User: The target is a carboxypeptidase regulatory-like domain-containing protein from Planctomycetaceae, possibly just one domain of it: MTAIFPIVLAGCGGSDDSYQGPTGTVSGIVKLDGSPLTEKANITFLSSEGFVATGQTDSSGNFTLTSKGSQQIPVGKYNVAVAPAAPAGASDDPSKYMDADGNTIEQEVIKTKIPASASNPGASGITKEVTEGEQKIEIELKS

The starting design is an 88-residue minibinder: DELPYFIKYAKKLIKKILKILEERGYEEEFEEYIRVLKALLEYLKDVEEERKYEDEEEKDKRYKELRNLFDFLRFFNQGLKEYLKKKQ

Predicted structure:
């Protein structure tokens, strides 16, 4: 069950804009307990080859992934994380969230219906396969 | 240019998470995610090098991606702290 993520970045260093292999375009929907997620969430796909793709859900739970500004997502197996997005008007200044030594500055707990396990790799284990061509991926979360 | 600050804080946050997992003896339980977090550190090193050659449009797209990644890491860290409090 546990996916083994080789340390591709350490050995090759190349999984970015030089990628020449097959790609797909990925859209999808996030559901919570069978219903579309209505709060804004950040979706992160992380591959064992070091590819990173991200997206944000709309008010109907729909998202589209991009990687390095492109909708062409490298084919492969991805670990998926779903986290609540920052509230509207939240500061873009990282020093509001961490001090100069890298310690997190205490923040109000983000109130969310998204289960903590959805962004916690030790508890969730959500994986999805990106294949060549257009696809829709459904992410189901259980509270 | 705020991108170097986001990279700096993202790397520090990842390193703090890795330190917590390793000091608390969770290496086996979180093995897969420790590998992903280490890969993210290498990714951020690549971004630091690549940005030297990016134009302003490319840098703006990179900034948006890194801000989203930083938000994810903050929420992950919050959840991990809550998880570890319950384990004690």
């Amino acid at each position: 069950m546990t996916a083994i993520f080789p340390i591709v970045l350490a050995g090759c260093g190349g999984s970015d804009d030089s990628y020449q292999g097959p790609t797909g375009t990925v859209s999808g929907i996030v559901k919570l307990d069978g219903s579309p997620l209505t709060e804004k969430a950040n979706i992160t796909f992380l591959s064992s080859e070091g590819f990173v793709a991200t997206g944000q859900t709309d008010s109907s739970g729909n998202f589209t992934l991009t990687s390095k500004g492109s909708q062409q997502i490298p084919v492969g197996k991805y670990n998926v994380a779903v986290a609540p997005a920052a509230p509207a008007g939240a500061s873009d200044d990282p020093s509001k969230y961490m001090d100069a030594d890298g310690n997190t500055i205490e923040q109000e707990v983000i109130k969310t219906k998204i289960p903590a396990s959805a962004s916690n790799p030790g508890a969730s284990g959500i994986t999805k396969e990106v294949t060549e061509g257009e696809q829709k991926i459904e992410i189901e979360l259980k509270s | 240019d705020e991108l170097p600050y986001f990279i700096k804080y993202a790397k520090k946050l990842i390193k703090k998470i890795l330190k917590i997992l390793e000091e608390r003896g969770y290496e086996e339980e979180f093995e897969e995610y420790i590998r992903v977090l280490k890969a993210l550190l290498e990714y951020l090193k690549d971004v630091e090098e690549e940005r030297k050659y990016e134009d302003e449009e490319e840098k703006d797209k990179r900034y948006k991606e890194l801000r989203n990644l930083f938000d994810f890491l903050r929420f992950f860290n919050q959840g991990l702290k809550e998880y570890l409090k319950k384990k004690q």

What is the site like?

Expert: The target offers a strand surface that mixes nonpolar L46 and V52 with polar N42, T54 and T66. Around it lie a loop carrying K68, a partly helical stretch from D92 to M98, and a loop around P121. The three-helix binder starts without a reliable placement on the target. All structures and outcomes here are computed predictions, not measurements, and real binding may differ.

User: What does L13->H do in the binder?

Expert: L13 is in helix 1, with no contacts that can be assigned. The mutant ranks about the same as the start, which remains the working design. With the more polar histidine, the placement is still uncertain.

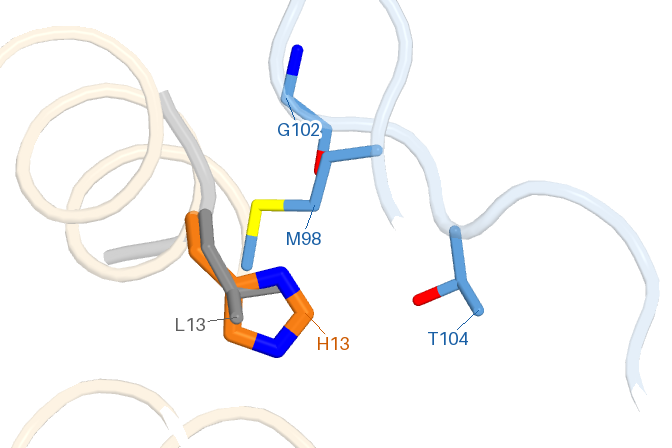
Binder replacement L13->H, with the old side chain gray, the new one orange, and target M98, G102 and T104 blue. Each close-up shows one of several predicted models, with close polar atoms joined by dashes; the text goes by what most predictions agree on, which may be fewer bonds.

User: How about A39->G with E82->S?

Expert: A39 in helix 2 and E82 in helix 3 have no known partners. The calculation is indifferent to the pair, so neither is kept. G39 grazes target S48 and G50, while S82 makes no lasting contact.

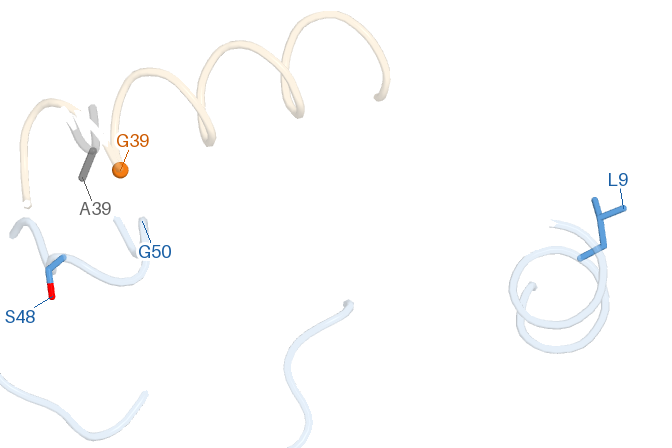
Binder A39->G with target L9, S48 and G50.

User: And R35->L with Q78->F?

Expert: These sit in helices 2 and 3, again without assignable contacts. The ranking hardly moves, and the start stays. Adding these nonpolar side chains does not settle the binder on the target.

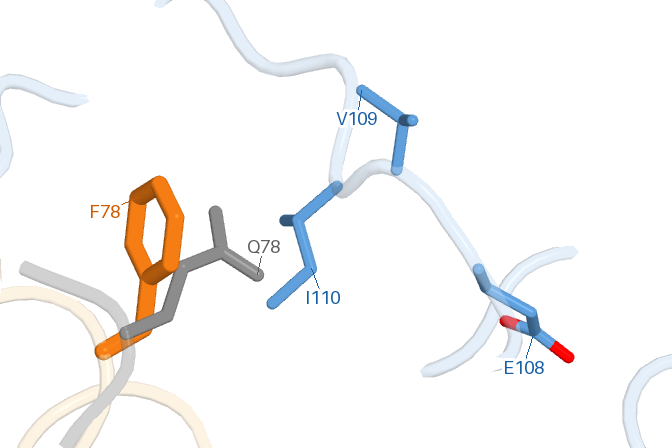
Binder Q78->F with target E108, V109 and I110.

User: What if Q78->R comes with Y9->F?

Expert: Y9 in helix 1, like Q78, has no dependable partner. This mutant is about as likely to bind as the start, by the model, and is set aside. Its position is too uncertain to interpret the lost hydroxyl or added charge.

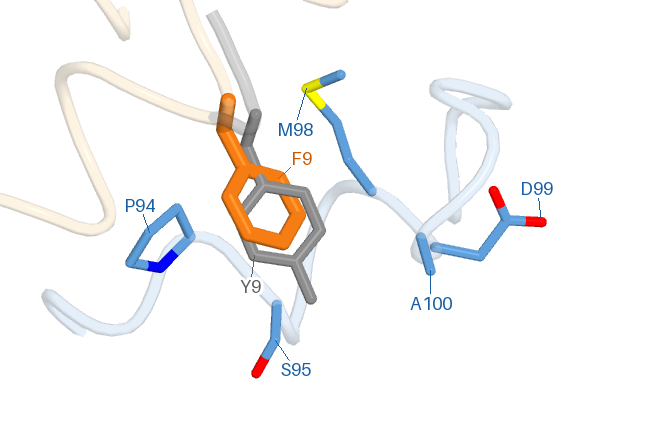
Binder Y9->F with target P94, S95 and M98.

User: What about E65->D?

Expert: E65 lies in helix 3, its contacts unresolved. The modelled interaction is essentially unchanged, so glutamate stays. Aspartate keeps the charge on a shorter side chain and only brushes target T54, T66, K68 and G69.

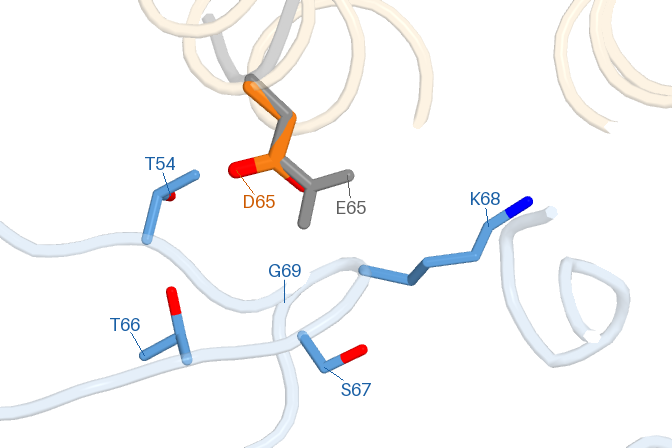
Binder E65->D with target T54, T66, K68 and G69.

User: How do E32->A and Y43->T fare together?

Expert: Both are in helix 2, with no trustworthy contacts. The mutant ranks worse and is dropped. It gives up a charge and an aromatic ring, but with no reliable placement, contacts cannot explain the decline.

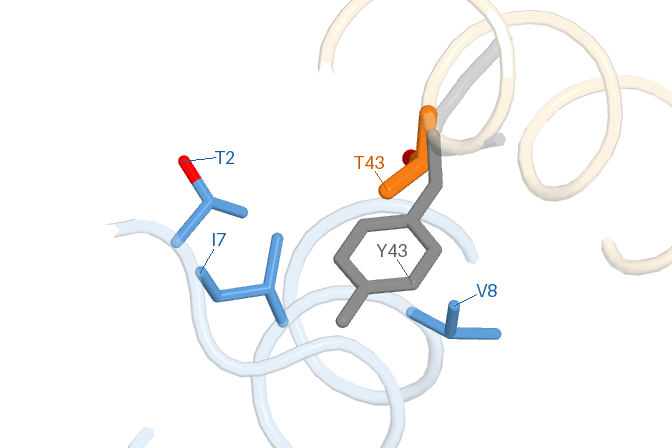
Binder Y43->T with target T2, I7 and V8, the old binder overlaid on the new pose.

User: And F6->Y with R35->M?

Expert: Neither F6 in helix 1 nor R35 in helix 2 has a defined partner. The result is a near tie, leaving the working design as it is. Where the tyrosine and methionine would meet the target remains unclear.

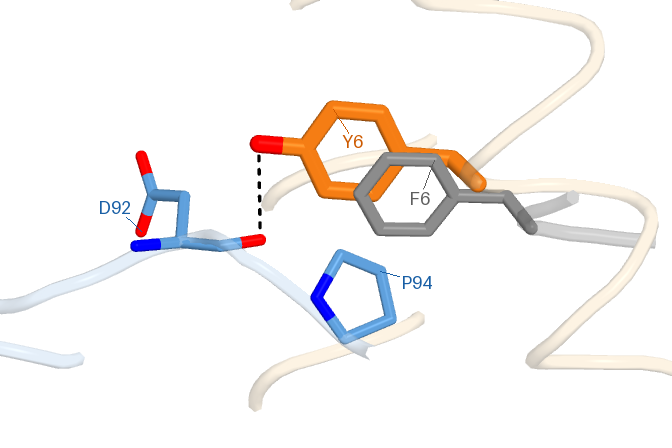
Binder F6->Y with target D92 and P94.

User: What happens with E58->K and N68->R?

Expert: Both belong to helix 3 and have no established contacts. This mutant is a better predicted binder and becomes the working design. R68 lies against target N42, T54 and G55 and hydrogen bonds to T54, while K58 only skims target G13, G14, S15 and K68. Arginine's long stem and hydrogen-bonding tip plausibly suit that polar strand surface, though neither replacement is tested alone.

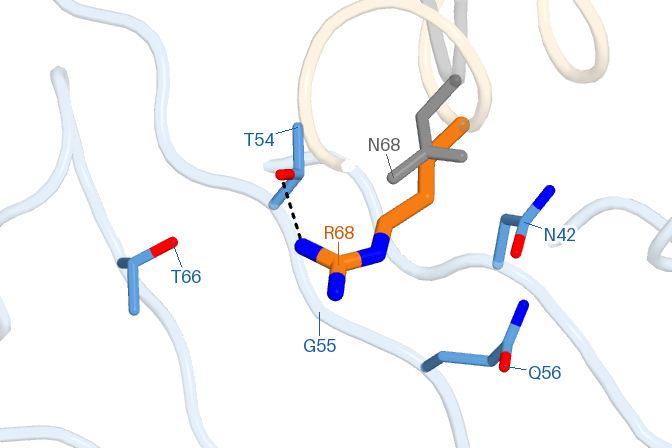
Binder N68->R with target N42, T54, G55 and Q56.

User: What does E32->R do?

Expert: In the working design, E32 hydrogen bonds to target N79. Reversing its charge leaves the ranking about level, so E32 stays. Arginine makes only glancing contact with N79, while binder Y5 gains packing against target P94 and a hydrogen bond to S95. The loss and gains may offset each other.

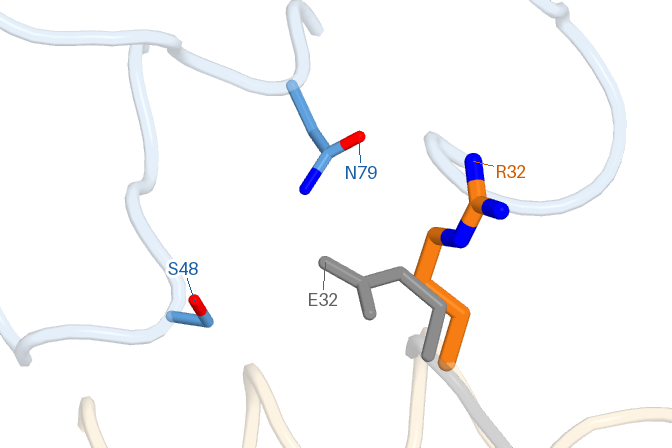
Binder E32->R with target S48 and N79.

User: How about F6->I?

Expert: F6 rests against target D92 and P94. The calculation has no real preference, and phenylalanine is retained. Isoleucine scarcely reaches P94. Binder R67 loses its salt bridge to target D92, and binder D71 its hydrogen bond to target N42, but binder Y5 picks up target D93, P94 and S95, perhaps compensating.

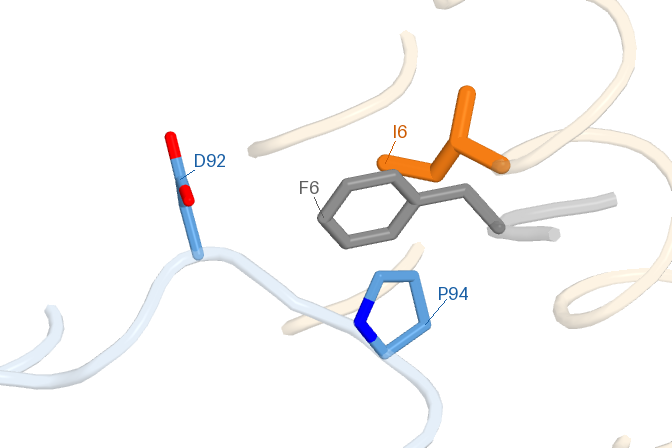
Binder F6->I with target D92 and P94.

User: And R67->G with F75->Y?

Expert: In helix 3, R67 forms that salt bridge with target D92, and F75 nestles against target A83, P84, I110, T112 and A116. Predicted binding stays much the same, and the pair is not kept. G67 just brushes target S91, while Y75 meets A83, P84 and S119. In helix 1, Y5 gains contact with target M98 as Y9 and K12 lose contacts. The salt bridge seems dispensable here, and tyrosine may preserve enough of the ring's packing.

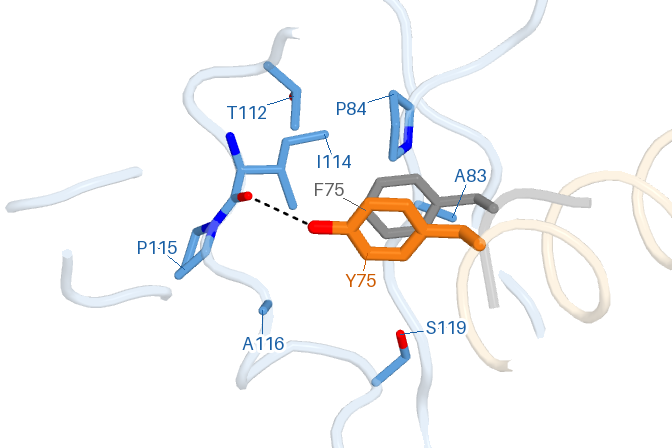
Binder F75->Y with target A83, P84, T112 and S119.

User: What about E65->S with D71->I?

Expert: Both are in helix 3. E65 hydrogen bonds to target T66 and the backbone of K68 and G69, and D71 to target N42 and the backbone of A86. The mutant is strongly disfavored by the calculation and is discarded. It no longer has a reliable placement. Serine is probably too short to replace glutamate's hold on the loop, although a cost from isoleucine cannot be excluded.

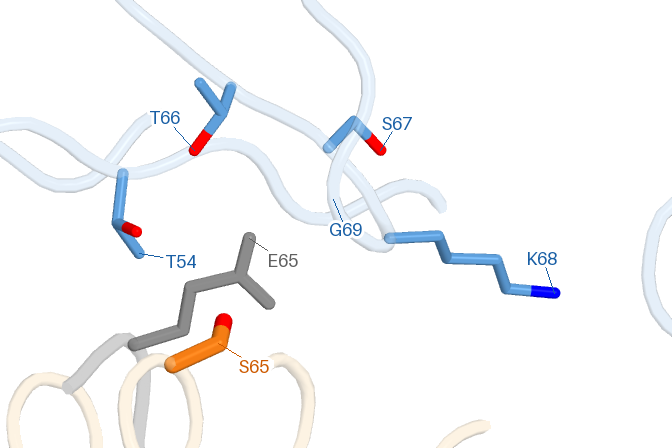
Binder E65->S with target T66, S67, K68 and G69.

User: How do L40->W and E50->Y fare?

Expert: On helix 2, L40 touches target L46, and E50 forms a salt bridge with target K68. The modelled interaction gets far weaker, so both original residues stay. This binder cannot be placed with confidence either. Tryptophan may crowd the strand surface, and tyrosine cannot supply the negative charge; either or both could be responsible.

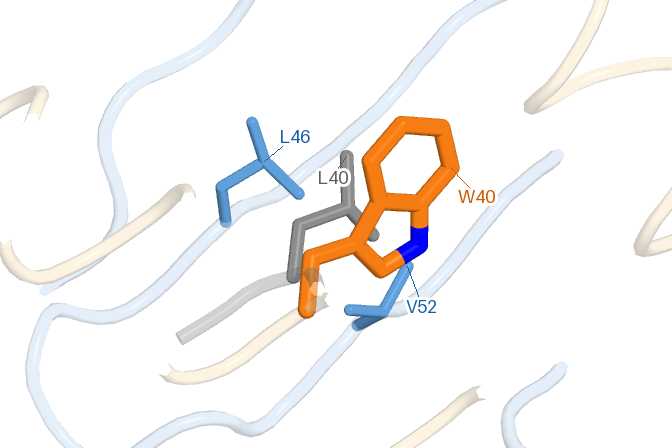
Binder L40->W with target L46 and V52.

User: What does Y33->T do?

Expert: Y33, in helix 2, leans on target P121. The mutant ranks far better and takes over as the working design. T33 keeps the P121 contact and adds hydrogen bonds to target N120 and the backbone of G122. Binder E32, V36 and L69 gain packing against target G122, P121 and V52, respectively, although binder D71 loses its bond to target N42. The smaller side chain probably lets the helix settle closer while putting a hydroxyl where the loop can use it.

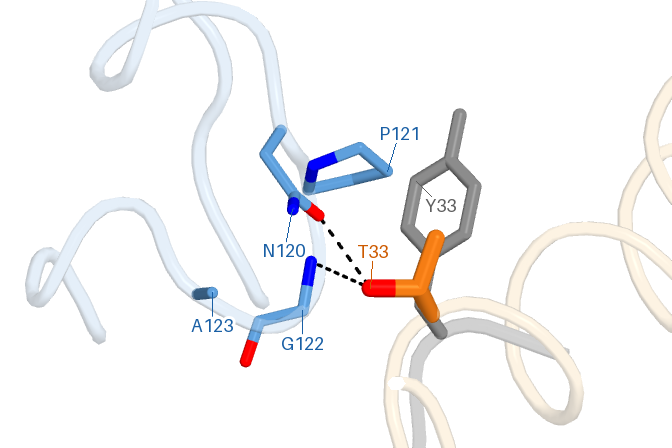
Binder Y33->T with target N120, P121, G122 and A123.

User: And V36->L with D71->F?

Expert: V36 in helix 2 contacts target L46, S48 and P121, while D71 now only grazes target N42 and A86. The pair is favored by the calculation, and both join the working design. L36 fits against target L46, S47, N79 and P121, and F71 against A86 and Y97. Binder F6 gains packing with target D92, binder E65 bonds to the backbone of target S67, and the backbone of binder R68 bonds to target N42. Larger nonpolar side chains likely fill the interface more fully, but their shares cannot be separated.

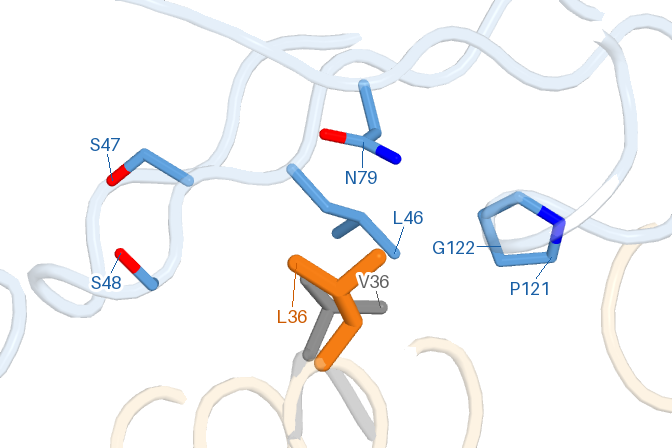
Binder V36->L with target L46, S47, N79 and P121.

User: How about K12->L?

Expert: K12 in helix 1 lies against target M98 and G102 and hydrogen bonds to the backbone of A100. The mutant is a comparable predicted binder, so lysine remains. Leucine keeps the packing without the hydrogen bond, suggesting that the bond adds little.

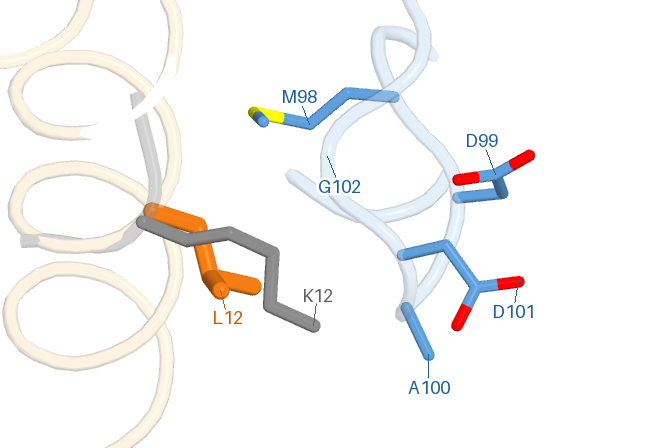
Binder K12->L with target M98, A100 and G102.

User: What happens with E32->M and Y43->R?

Expert: E32 now touches target G122, and Y43 rests on target V52 and K68. By the model, this mutant is far less likely to bind, and it is rejected. The binder shifts: M32 meets target L46 and N79, and R43 contacts target V8 and bonds to its backbone. Binder T33 loses its contacts with target P121 and G122, which new contacts elsewhere apparently cannot offset. Both mutants lacking Y43 rank worse, hinting that its ring matters, but both also replace E32.

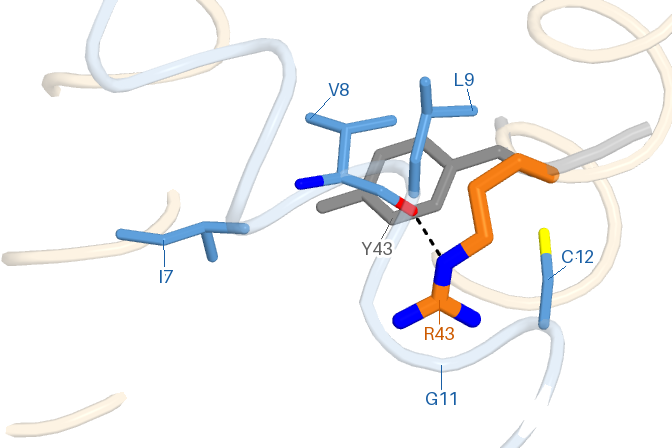
Binder Y43->R with target I7, V8 and L9, the old binder overlaid on the new pose.

User: Which design ranks best overall?

Expert: The one carrying Y33->T, V36->L, E58->K, N68->R and D71->F. It ranks far better than the start and has a confidently predicted interface. Its sequence is: DELPYFIKYAKKLIKKILKILEERGYEEEFEETIRLLKALLEYLKDVEEERKYEDEEKKDKRYKELRRLFFFLRFFNQGLKEYLKKKQ

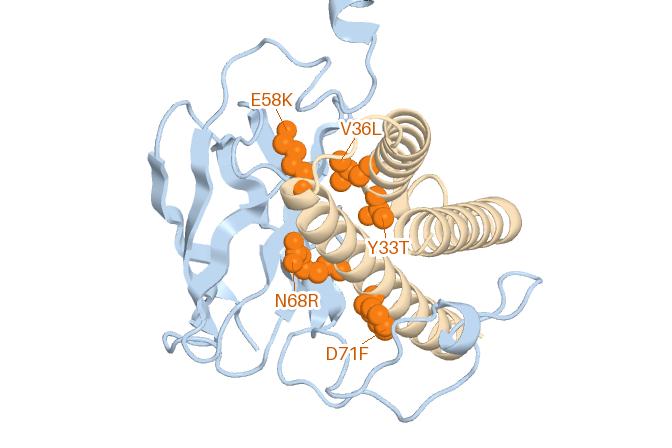
The whole final complex, with the target pale blue, the binder pale orange, and side chains that differ from the start as orange spheres.

User: What does this target want from a binder?

Expert: The predictions favor broad nonpolar packing with well-placed hydrogen bonds. On helix 2, the clearest preference is threonine over tyrosine at 33, against the target loop from N120 to G122. Binder L36, L40 and Y43 cover the patch around target L46 and V52, while acidic E50 pairs with target K68.

On helix 3, the favored design uses long polar side chains: E65 for the target loop from T66 to G69, and R68 for target N42 and T54. Aromatic rings follow, with F70 and F71 against target Y97, F72 against T44, A81 and P121, and F75 against A83 and P84. Helix 1 covers target P94 with Y5, F6 and Y9, and target M98 with Y9, K12 and L13. Several of these roles rest on modelled contacts alone.

Binder positions 6, 12, 67 and 75 tolerate the replacements tried, without gain. The predictions argue against serine at 65 with isoleucine at 71, bulky tryptophan at 40 with loss of the acid at 50, and replacing Y43 together with E32.